# Reading a minibinder's interface with an enediyne chromoprotein

The binder covers a stretch of β-strands and adjoining loops on the enediyne antibiotic chromoprotein from Actinomadura, a surface that mixes small, aromatic and charged residues. The binder itself is a helical protein of 69 residues.

Target sequence: MAGVTATMGMGLLMGAQTGALADVAPTAPTATVTPSTGLTDGATVQIAASGFGANETLTAGQCATVDGKAACNVNNRTELTTDGSGGASAAMVVNRSFEAVFADDGTFAGTVDCGTAACYIGVGNFSGQGDQVPIGFR

Starting binder: MSKKERKKIVKNIRFDFGFAPFFARQGQGDEKKAKKFAKKLKKELLKLNMEDDPEVKELLKFMKEFINS

All structures and binding effects here are computed rather than measured, and may be mistaken. Each design adds substitutions to the template, the best design so far. Residues belong to the binder unless identified as the target's.

## 1. F15M+G18I+Q26N

In helix 1, Phe15 rests against target Arg77, Thr78 and Glu79, while Gly18 and Gln26 only graze the surface. True or false: F15M+G18I+Q26N is predicted to outperform the starting binder.

Result: True, and it becomes the template. Met15 reaches target Thr59, Arg77 and Glu79, and Ile18 covers target Thr59, Gly124, Asn125 and Phe126. Asn26 stays peripheral, while Lys11 gains contact with target Glu79. Closer packing may explain the gain, though no substitution is tested alone.

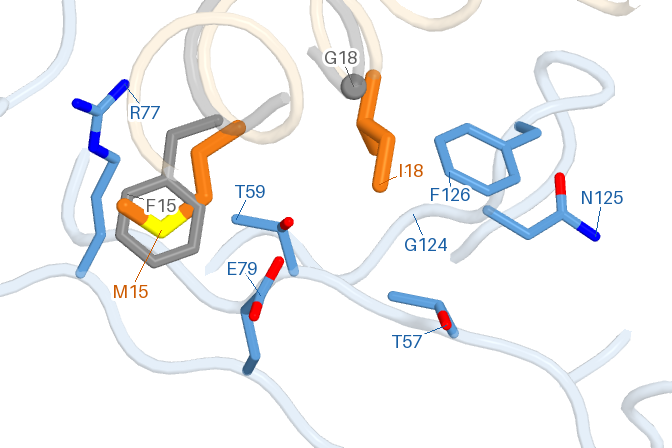
F15M+G18I near target Thr59, Arg77, Glu79 and Phe126, with old side chains gray, new ones orange and target residues blue. Only one of the repeated predictions is pictured each time, with dashes for its possible hydrogen bonds; the text counts only contacts that most of the models share.

## 2. F19Y+G29L

Phe19 lies over target Thr59, Ala60, Gly61, Cys72, Gly122 and Val123. Loop residue Gly29 skims target Lys69 and Asp104. Would F19Y+G29L be expected to raise or lower binding?

Result: Lower it, most likely. Tyr19 hydrogen-bonds to the target backbone but packs less widely, and Leu29 meets target Asp104. The new bonds may not repay the cost of burying a hydroxyl.

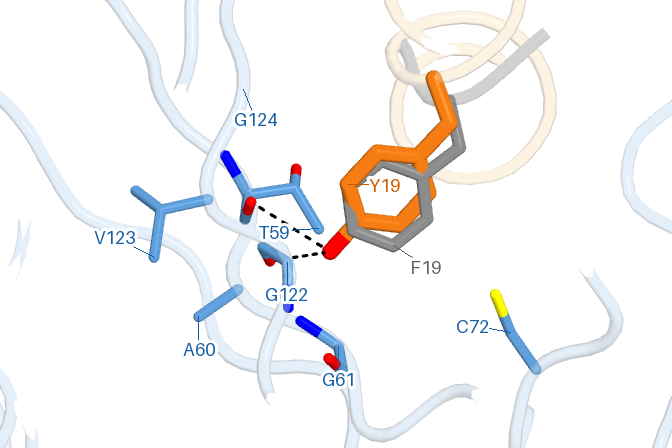
F19Y beside target Thr59, Gly61 and Gly122.

## 3. F22L+K33Y+A34S

Phe22 spans target Gly128 through Gln132. In helix 2, Lys33 sits near the like-charged target Lys69, and Ala34 shares a backbone hydrogen bond with target Asp104. What happens to predicted binding with F22L+K33Y+A34S?

Result: It decreases sharply. The binder cannot be placed reliably, so its new contacts are unknown. Losing the broad Phe22 ring is one possible cause.

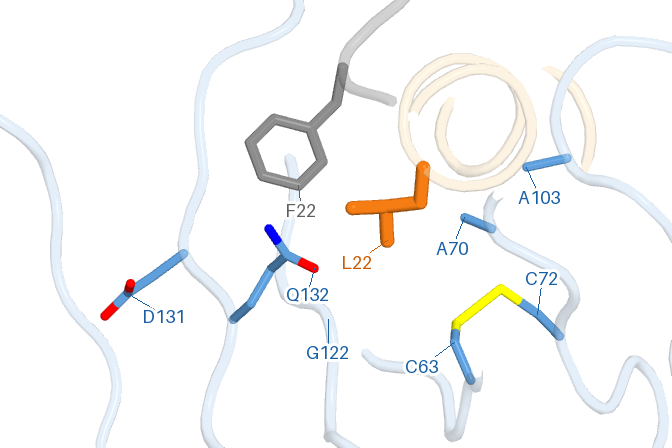
F22L laid onto the template's pose, near target Asp131 and Gln132.

## 4. M15F+Q28F

Met15 touches target Thr59, Arg77 and Glu79. Loop residue Gln28 hydrogen-bonds to target Thr65, Tyr120 and Gln132. Does M15F+Q28F show enhanced predicted affinity over the template?

Result: No, diminished. Phe28 keeps only a backbone bond to target Ala70, and neither Phe15 nor Lys11 packs against target Glu79. A rigid ring may fit position 15 less well than flexible methionine.

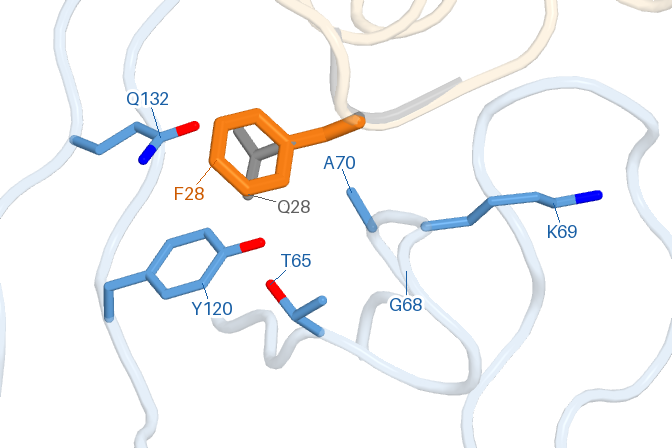
Q28F among target Thr65, Ala70, Tyr120 and Gln132.

## 5. D16E+A20V

In helix 1, Asp16 forms a salt bridge with target Arg77, and Ala20 brushes target Ala103. True or false: D16E+A20V is predicted to outperform the template.

Result: False, it falls far behind. Glu16 loses the salt bridge, while Val20 adds no real packing. The longer acid probably misplaces its charge, though valine's poor fit to helices could also matter.

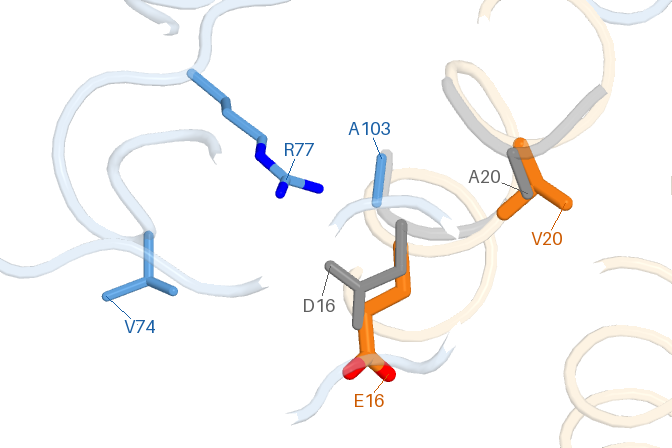
D16E+A20V near target Arg77 and Ala103.

## 6. F22S+G29D+F37H

Phe22 covers target Gly128 through Gln132, Gly29 skims target Asp104, and Phe37 in helix 2 leans on target Asp104 through Gly106. Would F22S+G29D+F37H be expected to raise or lower binding?

Result: Lower it, by a wide margin. Ser22 shifts to target Gly124 and Asn125, Asp29 finds no lasting partner, and His37 holds only target Asp105. Lost packing is a plausible cause, as is added negative charge beside an acidic loop.

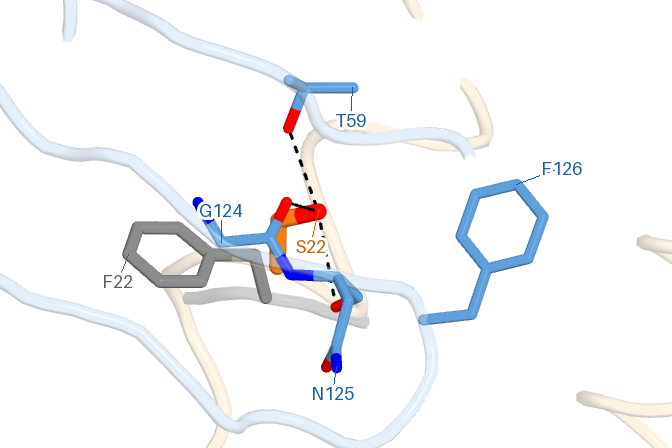
F22S near target Gly124 and Asn125, with the old binder laid onto the new pose.

## 7. F19I+F23M+N26D

Phe19 covers the strands around target Gly61, and Phe23 contacts target Cys63, Ala70, Ala103, Tyr120 and Gln132. Asn26 grazes target Gln132. What happens to modelled binding with F19I+F23M+N26D?

Result: It drops steeply. Ile19 touches only target Ala103, Met23 meets target Ala103 and Asp104, and Asp26 has no stable contact. Both hydrophobic positions leave the strands, suggesting that flat rings suit this surface.

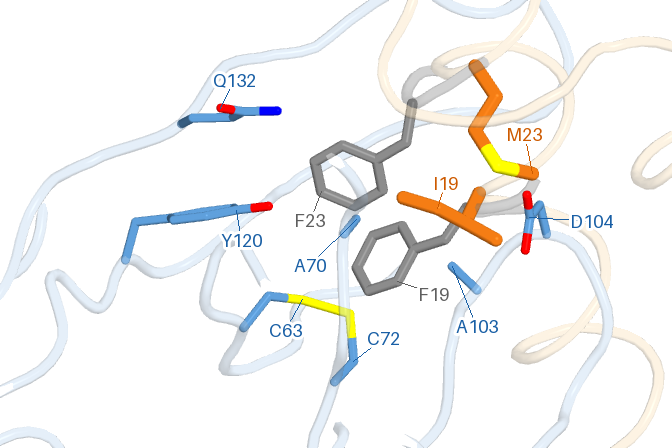
F19I+F23M near target Cys63, Ala103 and Tyr120.

## 8. Q28F+F62M

Gln28 hydrogen-bonds to target Thr65, Tyr120 and Gln132, while Phe62 in helix 3 rests on target Phe126. Does Q28F+F62M show enhanced predicted affinity?

Result: No, comparable, so the template stays. Phe28 keeps the backbone bond to target Ala70 and leans on target Gln132, and Met62 still reaches target Phe126. The side-chain bonds of Gln28 appear dispensable.

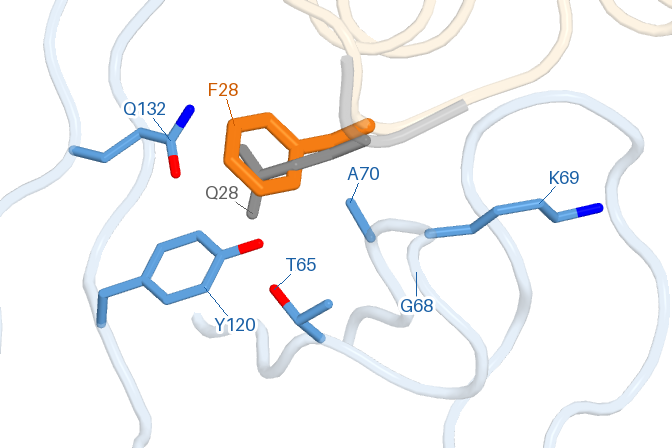
Q28F beside target Ala70 and Gln132.

## 9. R14Y+D16N+G27E

Arg14 and Asp16 form salt bridges with target Glu79 and Arg77, respectively. Loop residue Gly27 brushes target Gly68. True or false: R14Y+D16N+G27E is predicted to outperform the template.

Result: False, it does far worse, and no dependable bound structure emerges. Removing the charges behind these bridges is a reasonable explanation, but there are no contacts to confirm it.

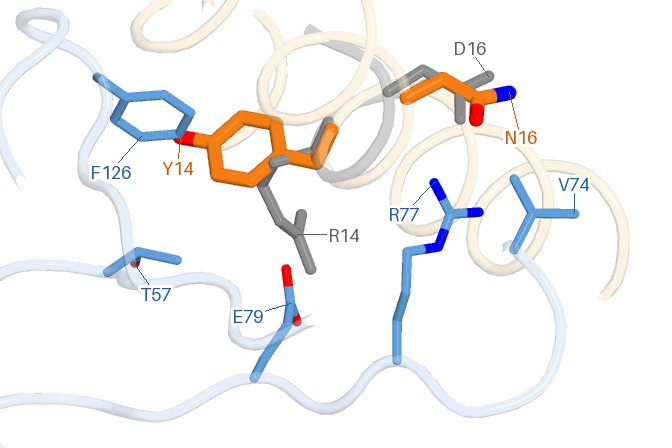
R14Y+D16N laid onto the template's pose, near target Arg77 and Glu79.

## 10. M15Y+Q28F

Met15 sits against target Thr59, Arg77 and Glu79, and Gln28 bonds to target Thr65, Tyr120 and Gln132. Would M15Y+Q28F be expected to raise or lower binding?

Result: Lower it greatly. Phe28 lies against target Ala70 and Gln132, but Tyr15 and Lys11 both miss target Glu79. Since Q28F is tolerated in design 8, the bulky tyrosine is the likelier cause.

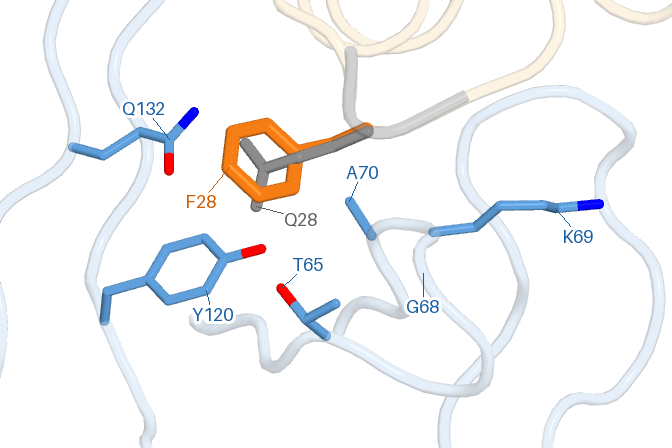
Q28F near target Ala70, Tyr120 and Gln132.

## 11. M15Q+I18L

Met15 and Ile18 share target Thr59, and Ile18 also covers target Gly124 through Phe126. What happens to predicted binding with M15Q+I18L?

Result: It decreases. Gln15 only grazes target Arg77, and Leu18 retains just target Thr59. Glutamine is close to methionine in size but may be too polar to pack here.

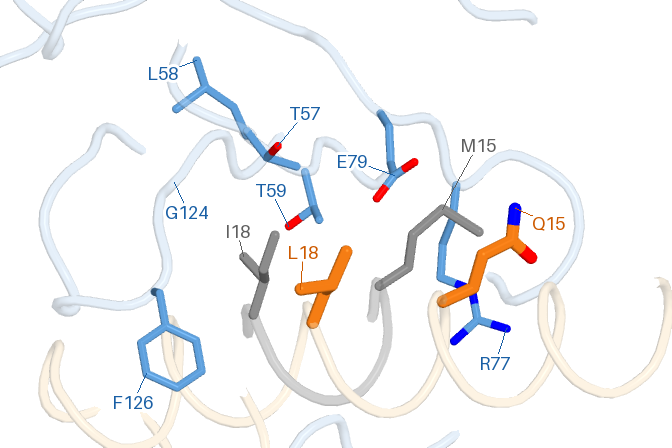
M15Q+I18L near target Thr59, Arg77 and Phe126.

## 12. I18G+E51K

Ile18 contacts target Thr59 and Gly124 through Phe126, whereas loop residue Glu51 has no lasting target partner. Does I18G+E51K show enhanced computed affinity?

Result: No, comparable, and the template is kept. Gly18 hardly reaches the target and Lys51 stays free. Pro21 and Phe22 pick up target Phe126 and Gly124, respectively, perhaps compensating for the missing side chain.

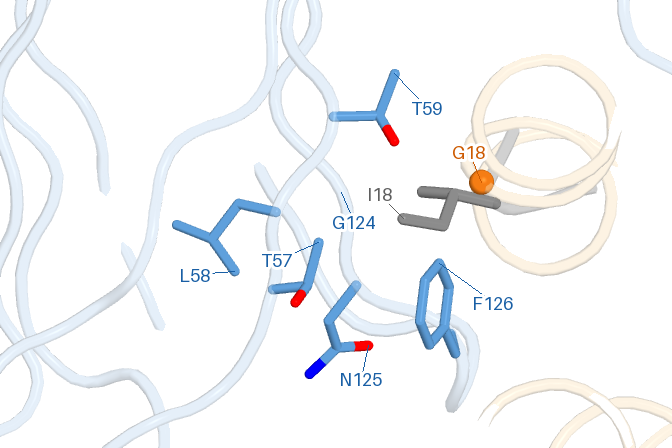
I18G beside target Thr59, Gly124 and Phe126.

## 13. M15N+F19L

Met15 spans target Thr59, Arg77 and Glu79, and Phe19 covers the patch around target Gly61 and Gly122. True or false: M15N+F19L is predicted to outperform the template.

Result: False, it underperforms. Asn15 offers only a backbone hydrogen bond to target Arg77, and Leu19 touches just target Thr59 and Val123. The smaller side chains probably leave this surface underfilled.

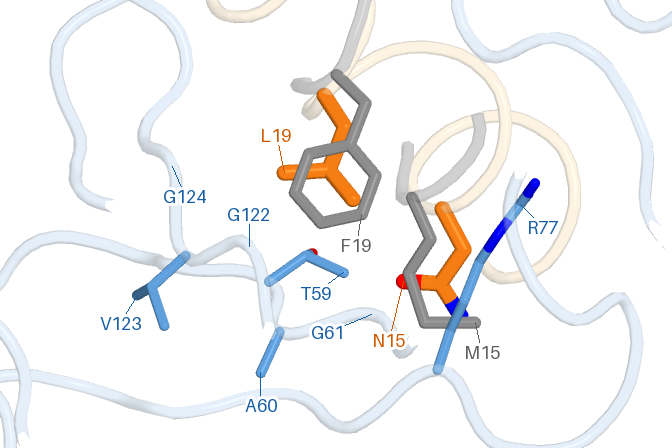
M15N+F19L near target Thr59, Arg77 and Val123.

## 14. Q28A+E55K

Gln28 bonds to target Thr65, Tyr120 and Gln132, and through its backbone to target Ala70. Glu55 in helix 3 makes no stable target contact. Would Q28A+E55K be expected to raise or lower binding?

Result: Raise it, most likely, and this design becomes the template. Ala28 keeps the backbone bond, while Ile18, Phe19 and Phe22 gain target Thr57, Cys63 and Val123, respectively. Alanine may let helix 1 settle closer. Lys55 has no lasting contact, but its charge could help against this acidic target.

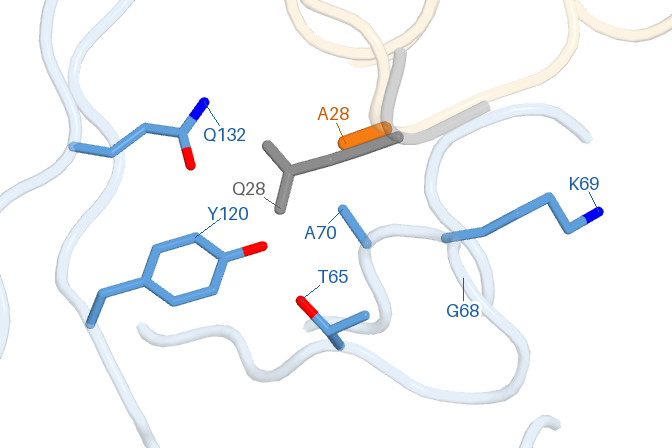
Q28A among target Thr65, Ala70, Tyr120 and Gln132.

## 15. M15K+A28G+D30S

Met15 now touches target Thr59 and Arg77 through Glu79. The backbones of Ala28 and Asp30 bond to target Ala70 and Asp104, respectively. What happens to modelled binding with M15K+A28G+D30S?

Result: It falls sharply. Lys15 makes only a backbone bond to target Arg77, Gly28 loses its bond, and Ser30 keeps its own. Repulsion from that arginine and a floppier binder loop may both contribute.

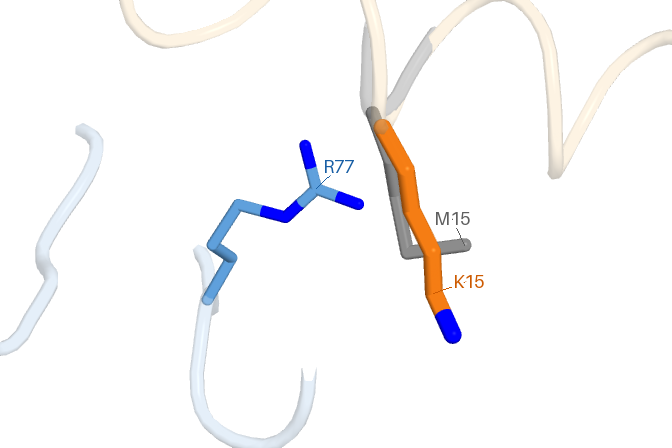
M15K beside target Arg77, with the old binder laid onto the new pose.

## 16. N12Q+D30V

Asn12 in helix 1 brushes target Arg77, and the backbone of loop residue Asp30 bonds to target Asp104. Does N12Q+D30V show enhanced predicted affinity?

Result: No, greatly diminished. Gln12 remains peripheral, Val30 trades the hydrogen bond for packing, and helix 1 loses contacts with target Thr57, Thr59 and Glu79. Branched valine may reshape the loop and shift the binder.

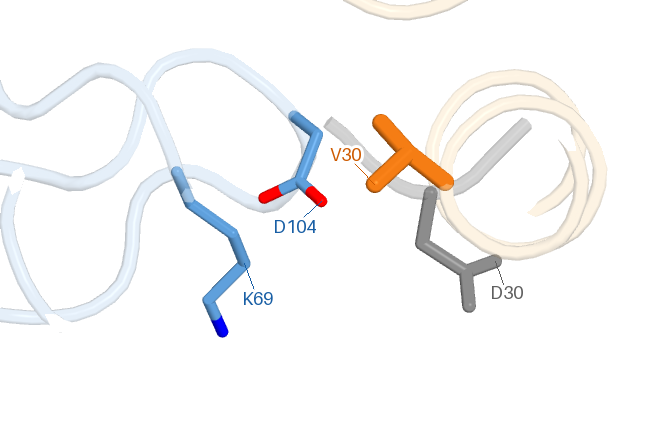
D30V near target Lys69 and Asp104.

## What the target wants

Design 14 is the best overall, carrying F15M+G18I+Q26N+Q28A+E55K. It is predicted to bind better than the start, with a confidently modelled interface.

Final binder: MSKKERKKIVKNIRMDFIFAPFFARNGAGDEKKAKKFAKKLKKELLKLNMEDDPKVKELLKFMKEFINS

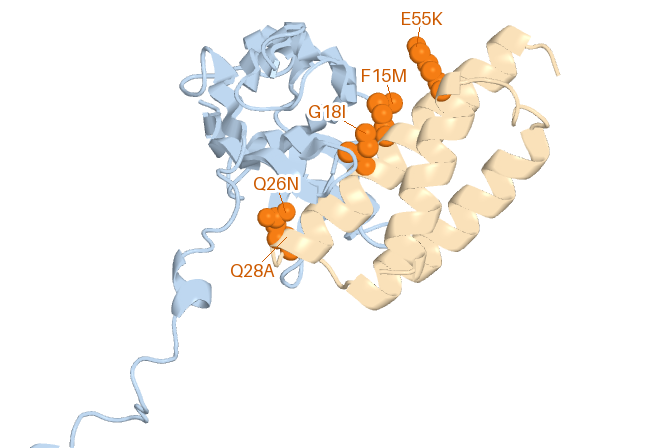
The final complex, with the target pale blue, the binder pale orange and side chains that differ from the start as orange spheres.

Because substitutions come in groups, preferences at single positions are inferences. The predictions favor an interface carried by helix 1, with phenylalanines at 19, 22 and 23 covering the target's glycine-rich strands. They also favor flexible, nonpolar Met15, flanked by Arg14 and Asp16 pairing with target Glu79 and Arg77.

Beyond that helix, they favor backbone bonds from Ala28 to target Ala70 and from Asp30 to target Asp104, with Phe37 against the target's acidic loop. Binder positions 18 and 62 appear more forgiving, and position 28 needs no polar side chain.

The predictions argue against shrinking the central rings or making them polar, placing aromatic or polar residues at 15, disturbing the salt bridges, and changing the loop in ways that break its backbone bonds.